# Fitting a helical minibinder to a DUF6575 protein

The target is a DUF6575 domain-containing protein from Gammaproteobacteria, possibly just one domain of it. Its binding site consists mostly of strands and loops, with a mix of hydrophobic and charged side chains.

Target sequence: MNLLPTGTQLGKLELLEVYQDVLGPKCFSVKNENTQRFMVYWSGDYDNGQCIKWAYIPVTKPLLASLLNKEVSFHDAFHSSDKLYLATIYTNEVGKPAKVELLNTTSKHLVNLPPVDFEIDFEEACMF

The binder has 63 residues and meets the site mainly through the first of two helices.

Starting binder: NNPLSREELLILQNMAEIPFQAQDIALRRRLARGEDPEEVRRQLRENYEGYQDDMRWFEERLQ

Here is the predicted structure of the unmutated complex.
Amino acid sequence: MNLLPTGTQLGKLELLEVYQDVLGPKCFSVKNENTQRFMVYWSGDYDNGQCIKWAYIPVTKPLLASLLNKEVSFHDAFHSSDKLYLATIYTNEVGKPAKVELLNTTSKHLVNLPPVDFEIDFEEACMF
Amino acid sequence: NNPLSREELLILQNMAEIPFQAQDIALRRRLARGEDPEEVRRQLRENYEGYQDDMRWFEERLQ
Repeated sequence: MNLLPTGTQLGKLELLEVYQDVLGPKCFSVKNENTQRFMVYWSGDYDNGQCIKWAYIPVTKPLLASLLNKEVSFHDAFHSSDKLYLATIYTNEVGKPAKVELLNTTSKHLVNLPPVDFEIDFEEACMF
Repeated sequence: NNPLSREELLILQNMAEIPFQAQDIALRRRLARGEDPEEVRRQLRENYEGYQDDMRWFEERLQ
């Protein structure tokens, strides 16, 4: 299983901004080395914390602005995206990273994505 | 399980760093707003310790 080359499709990531962090960083944006931007959502914690999933969708600057101005919901953006990358992080019995899978899929079923009432709590993003 | 390659470890390390960085930013914003400063400082310390543990794990395997 050769899933880590999909990490090269995302490239090396740099954190841009955090939009939601009620019980941890649930929603933030990143940029890769080719200035492609992604919105990242914490899809969940599975198998008693041994399997954590992160959903990445590509975002353009206009889409990002629309999300931050609440003109487009996060629910709709994630569900309508042509591409979704799922990063699944597995931990071993001592609690350390043991395996990562990166799947590129257009299927949105069976994954936890932002719910219809998901809202960010980032006020300063609206000022840019 | 086969050992992770150096490339795989570097990708995993980069992906593992991002949530810790996001948490640090969010906590520092709460502290700047004066929200529950004793609890926020405790969480900042826990976050930094978790980050250090994970990075040490990766660094040992990248040598």

All gains and losses in binding below, like the structures behind them, come from computation rather than experiment. Each step makes one or more substitutions in the current lead, the best binder so far, and only improvements carry forward.

## Helix 1 and the target's acidic edge

What does R30L do?

Prediction: Binding is essentially unchanged. Neither arginine nor leucine keeps a lasting contact with the target from this position.

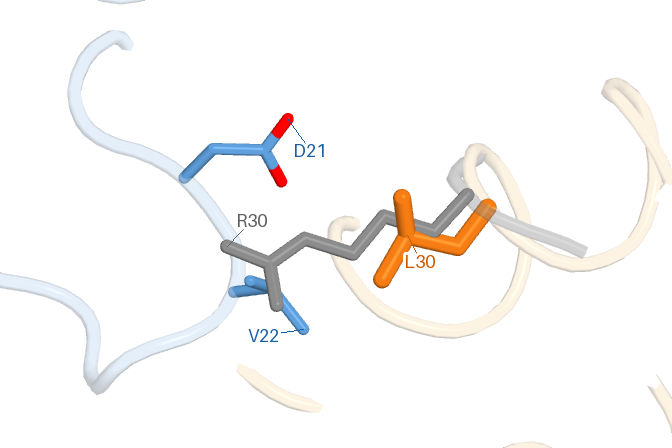
R30L near target D21 and V22, with the old side chain gray, the new one orange and target residues blue. Each close-up shows one of several predicted models, with close polar atoms joined by dashes; the text follows the consensus of the predictions, so the two can differ.

How does A26M fare?

Prediction: It scores level with the current lead. Alanine rests against target D21, and the longer methionine also reaches V18, while binder M15 loses touch with target L102.

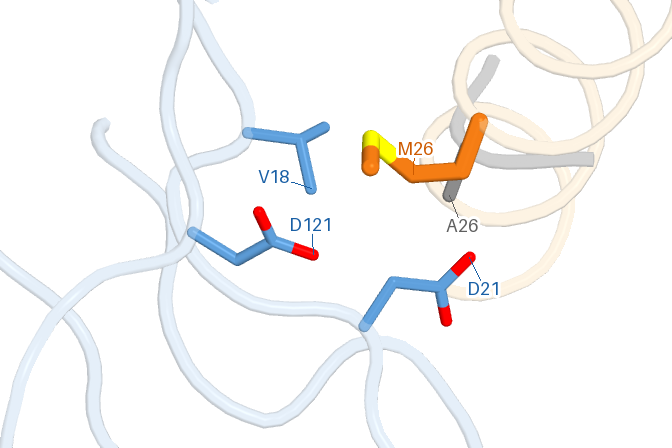
A26M beside target V18, D21 and D121.

What happens with R29Y?

Prediction: Affinity is expected to stay similar. Arginine forms a salt bridge with target E17 and a hydrogen bond to the V18 backbone. Tyrosine, in a shifted pose, lies against target F122, E124 and C126 instead, which may compensate.

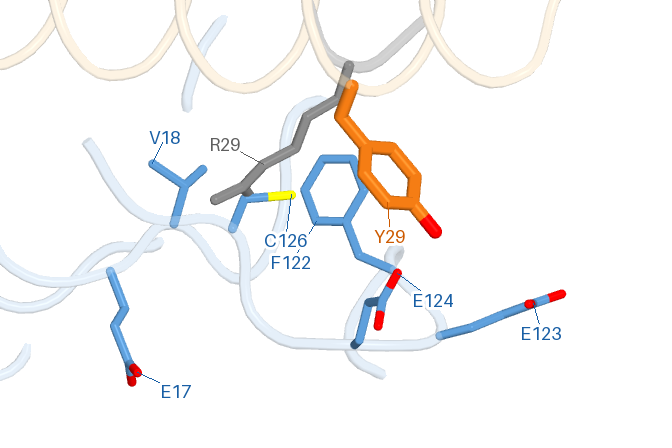
R29Y among target E17, V18, F122 and C126.

What about Q21E, A22V, A26S and D53E together?

Prediction: The set is expected to reduce affinity, and the binder cannot be placed reliably. Branched valine might crowd target L15, P25 and F28, where binder A22 sits, but no single substitution can be blamed.

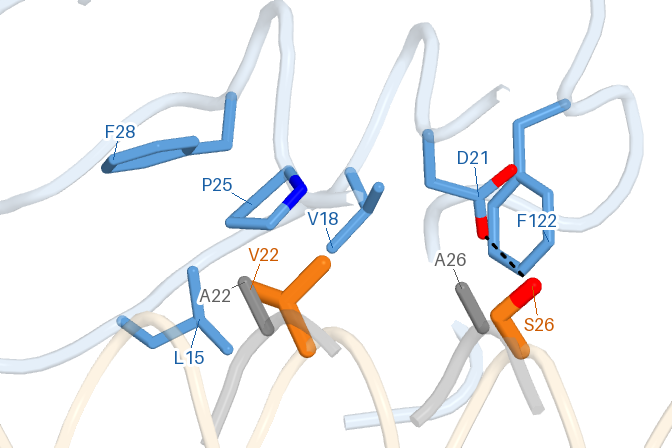
A22V and A26S near target L15, D21, P25 and F28.

Does A26L make a difference?

Prediction: Binding holds steady. Leucine keeps alanine's contact with target D21 and adds V18 and P25, so extra hydrophobic bulk here seems to buy little.

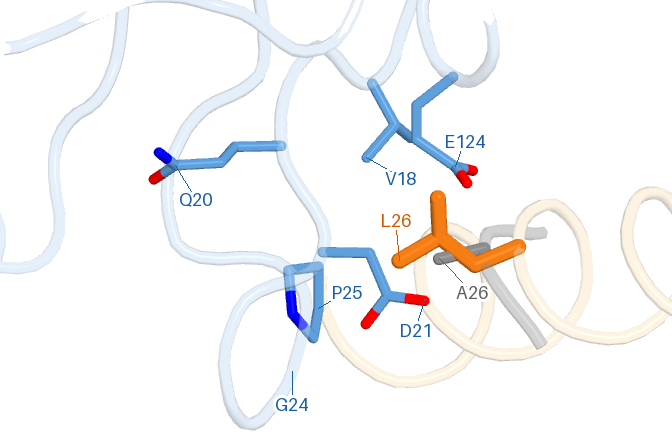
A26L beside target V18, D21 and P25.

How does R29H compare?

Prediction: It roughly ties with the current lead. Histidine trades arginine's polar links to target E17 and V18 for contact with F122 and C126, apparently an even exchange, as with tyrosine.

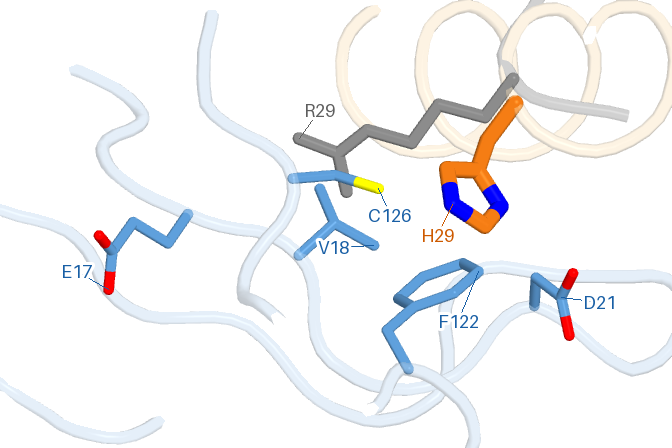
R29H among target E17, V18, F122 and C126.

## Helix 1 across the target's strands

What follows from N14F?

Prediction: The variant is predicted to bind far more weakly, with no dependable pose. Asparagine lies against target K12 and L13 and hydrogen-bonds to the L13 backbone. A phenyl ring cannot make that bond and may be too bulky.

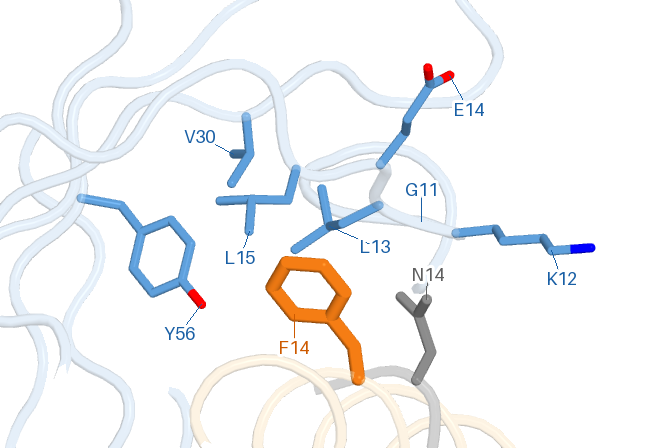
N14F near target K12, L13 and E14.

What does L12F change?

Prediction: Expected affinity hardly moves. Leucine touches target V100, and phenylalanine extends along that strand to E101 and L102. There appears to be room for a ring but little reward.

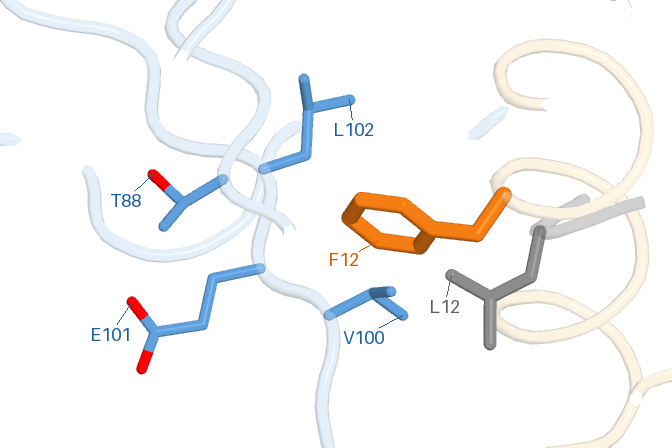
L12F beside target V100, E101 and L102.

Where does A22L land?

Prediction: It scores far below the current lead, and its placement is uncertain. Alanine's methyl group nestles among target L15, P25 and F28, a space probably too tight for leucine.

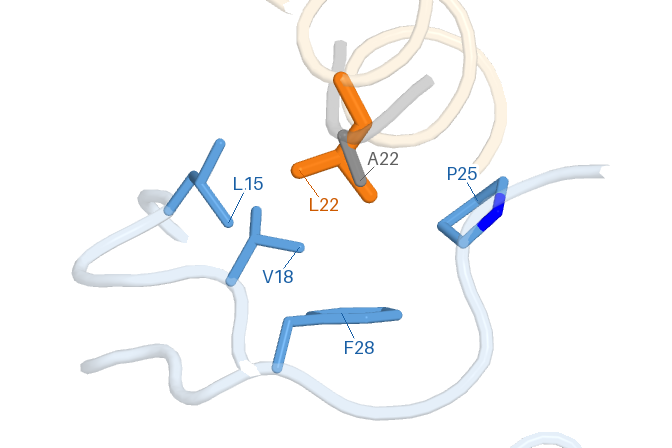
A22L among target L15, V18, P25 and F28.

What comes of combining E8F, I11H, L12M and I18S?

Prediction: Together they are predicted to weaken binding greatly, leaving no trustworthy pose. Binder I18 covers target L13, E14, L15 and F28, a largely hydrophobic patch that small, polar serine would fill poorly. The other substitutions could also contribute.

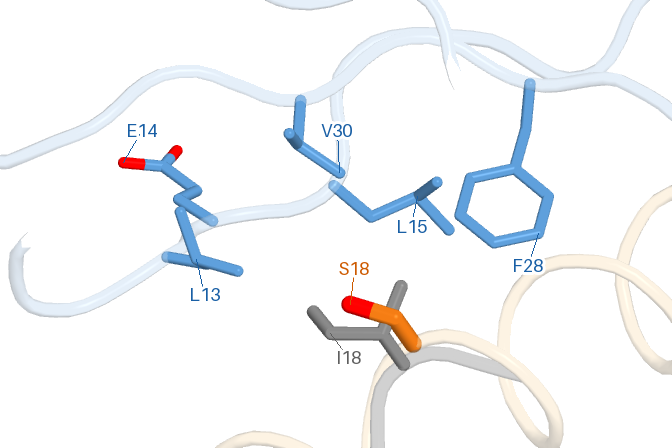
I18S, laid onto the earlier design's pose, near target L13, L15, F28 and V30.

And Q21M, A22W, R29L and D53E in one step?

Prediction: Expected affinity falls sharply, and no clear binding arrangement emerges. Tryptophan may overfill the space around binder A22, and leucine cannot reproduce the salt bridge to target E17, but these effects cannot be separated.

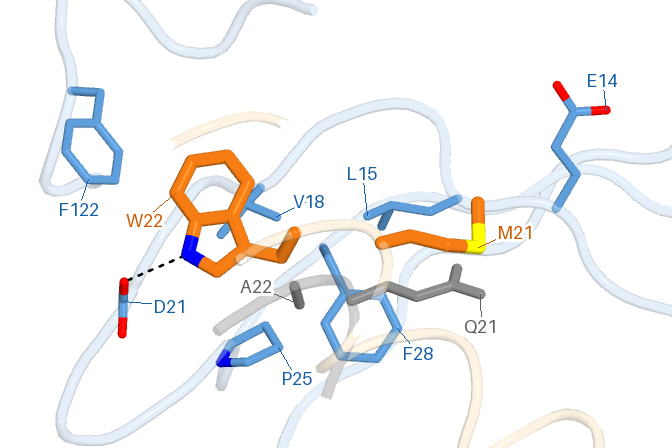
A22W and Q21M near target L15, V18, P25 and F28.

## Around the target's D21

What is the effect of Q23R?

Prediction: It is predicted to strengthen binding, and this variant becomes the current lead. Glutamine touches target P25. Arginine keeps that contact, adds G24 and forms a salt bridge with D21, while binder A22 gains target V18. Pairing with the acidic side chain plausibly explains the gain.

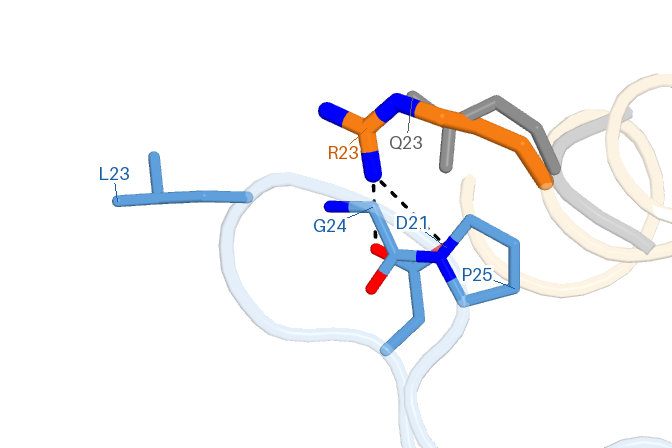
Q23R beside target D21, G24 and P25.

With R23 in place, what does A26S do?

Prediction: It is expected to enhance affinity and joins the current lead. Where alanine only touches target D21, serine hydrogen-bonds to it and also meets F122. Binder R29 and R33 reach target F122 too. Since methionine and leucine bring no gain here, the hydroxyl probably matters. The earlier set containing A26S may have suffered from its other substitutions.

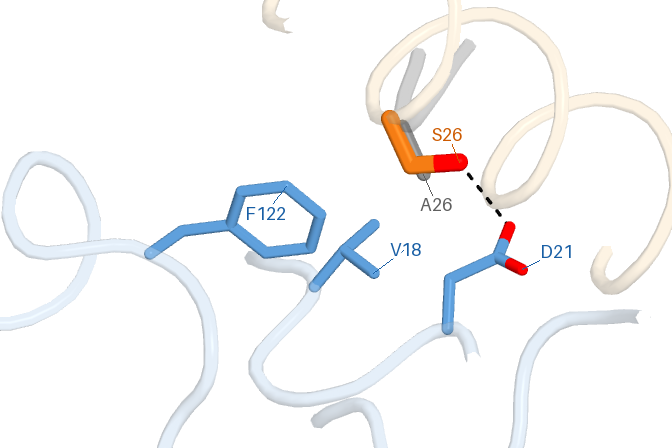
A26S beside target V18, D21 and F122.

## Along both helices

How does N14Y turn out?

Prediction: It is predicted to weaken binding severely, and the pose becomes unreliable. Despite its hydroxyl, tyrosine is probably too long and rigid to replace asparagine's bond to the target L13 backbone.

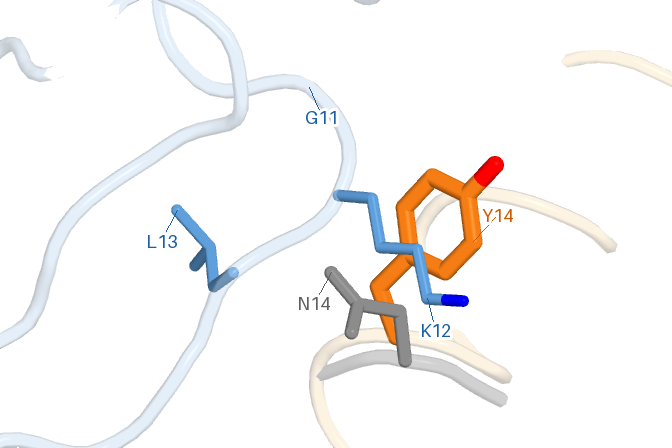
N14Y near target G11, K12 and L13.

What about I25T?

Prediction: It scores on a par with the current lead and is not kept. Both branched side chains touch target V18, suggesting that the smaller one suffices, although binder W57 loses contact with target P97.

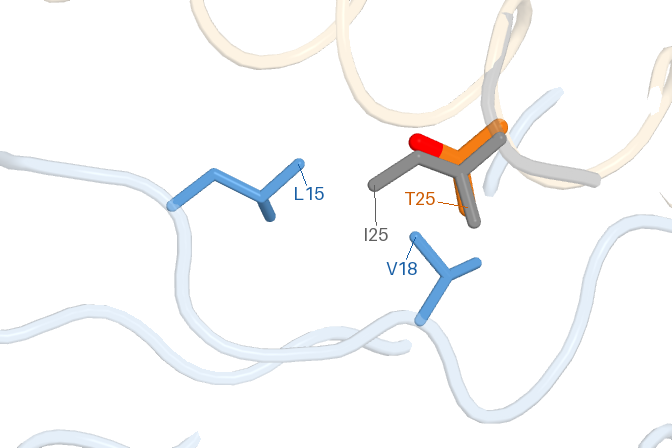
I25T beside target L15 and V18.

What do Q13M, P19E, V40T and D53E do together?

Prediction: The variant is predicted to bind more tightly, and all four enter the current lead. Glutamate at binder position 19 keeps proline's contact with target W54 and adds P25, while binder M15 gains target W54 and I89. Removing a proline may also steady the helix. Binder positions 13 and 40 make no sustained contact before or after, and positions 53 and 54 lose their salt bridges to target K96. The credit belongs to the set, as no substitution is tested alone.

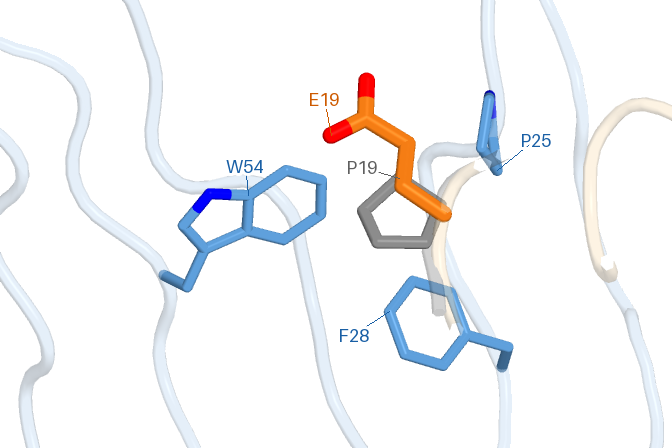
P19E beside target P25, F28 and W54.

How does N14I fare?

Prediction: It scores below the current lead. Isoleucine touches target G11 and L13 but lacks asparagine's hydrogen bond to the L13 backbone. All three replacements tried here lower predicted affinity, which points to that bond.

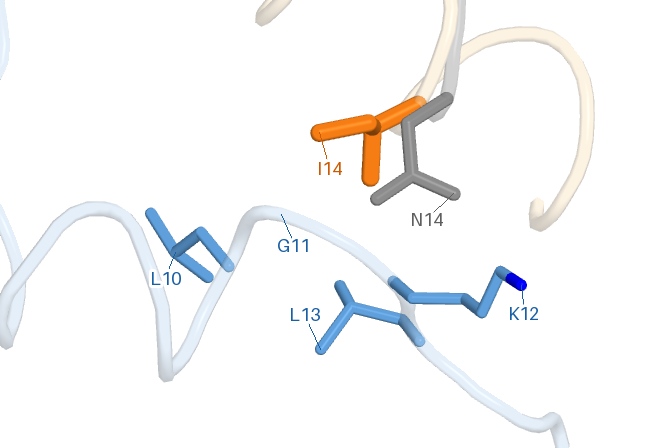
N14I near target G11, K12 and L13.

What happens with R29G?

Prediction: It is expected to reduce affinity substantially. Glycine gives up arginine's links to target E17 and V18 and its contacts with F122 and E124. Unlike tyrosine and histidine earlier, it offers nothing in exchange, and it may loosen the helix.

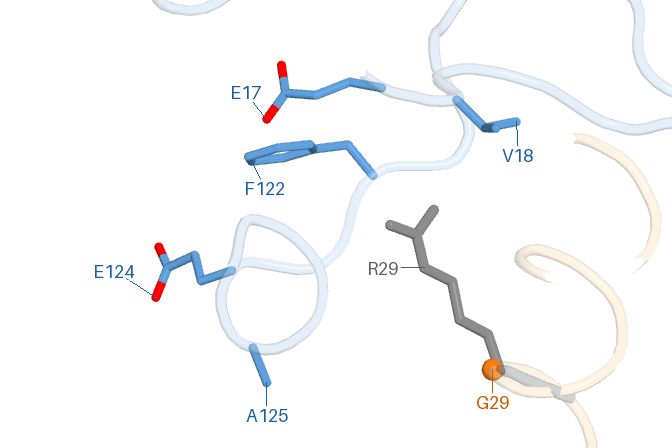
R29G among target E17, V18, F122 and E124.

## The whole interface

The best design carries Q13M, P19E, Q23R, A26S, V40T and D53E. It is predicted to bind far more tightly than the starting binder, with a confidently modelled interface.

Final binder: NNPLSREELLILMNMAEIEFQARDISLRRRLARGEDPEETRRQLRENYEGYQEDMRWFEERLQ

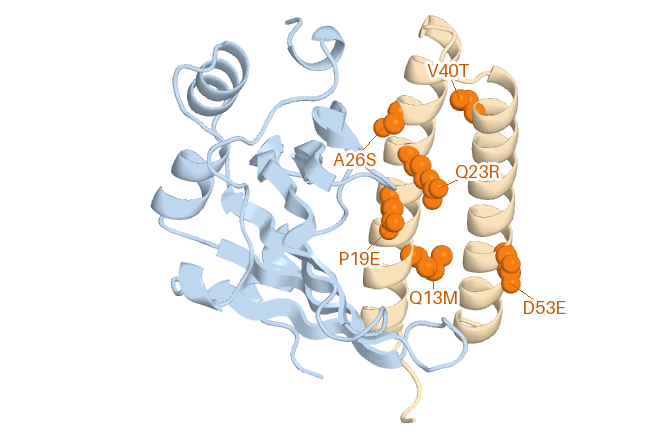
The final complex, with the target pale blue, the binder pale orange and side chains that differ from the start as orange spheres.

The predictions favor a helix with a hydrophobic center and well-placed polar groups. Binder L12, M15 and I18 cover the target's nonpolar surface, including F28, W54, I89 and V100, while binder W57 and F58 rest on target P97. Binder position 14 favors asparagine for its backbone hydrogen bond, and position 22 favors little alanine.

At the acidic edge, the models prefer serine at binder position 26, bonded to target D21, and arginine at 23, although its salt bridge is absent from the final model. Binder position 29 needs a side chain that reaches the target, such as arginine or, in the starting design, tyrosine or histidine. Glutamate at 19 is supported only as part of a set.

The predictions argue against aromatic or hydrophobic replacements at binder position 14, bulk at 22, glycine at 29 and, more tentatively, a small polar residue at 18. Larger hydrophobic side chains at 12 or 26 add contacts without improving predicted binding.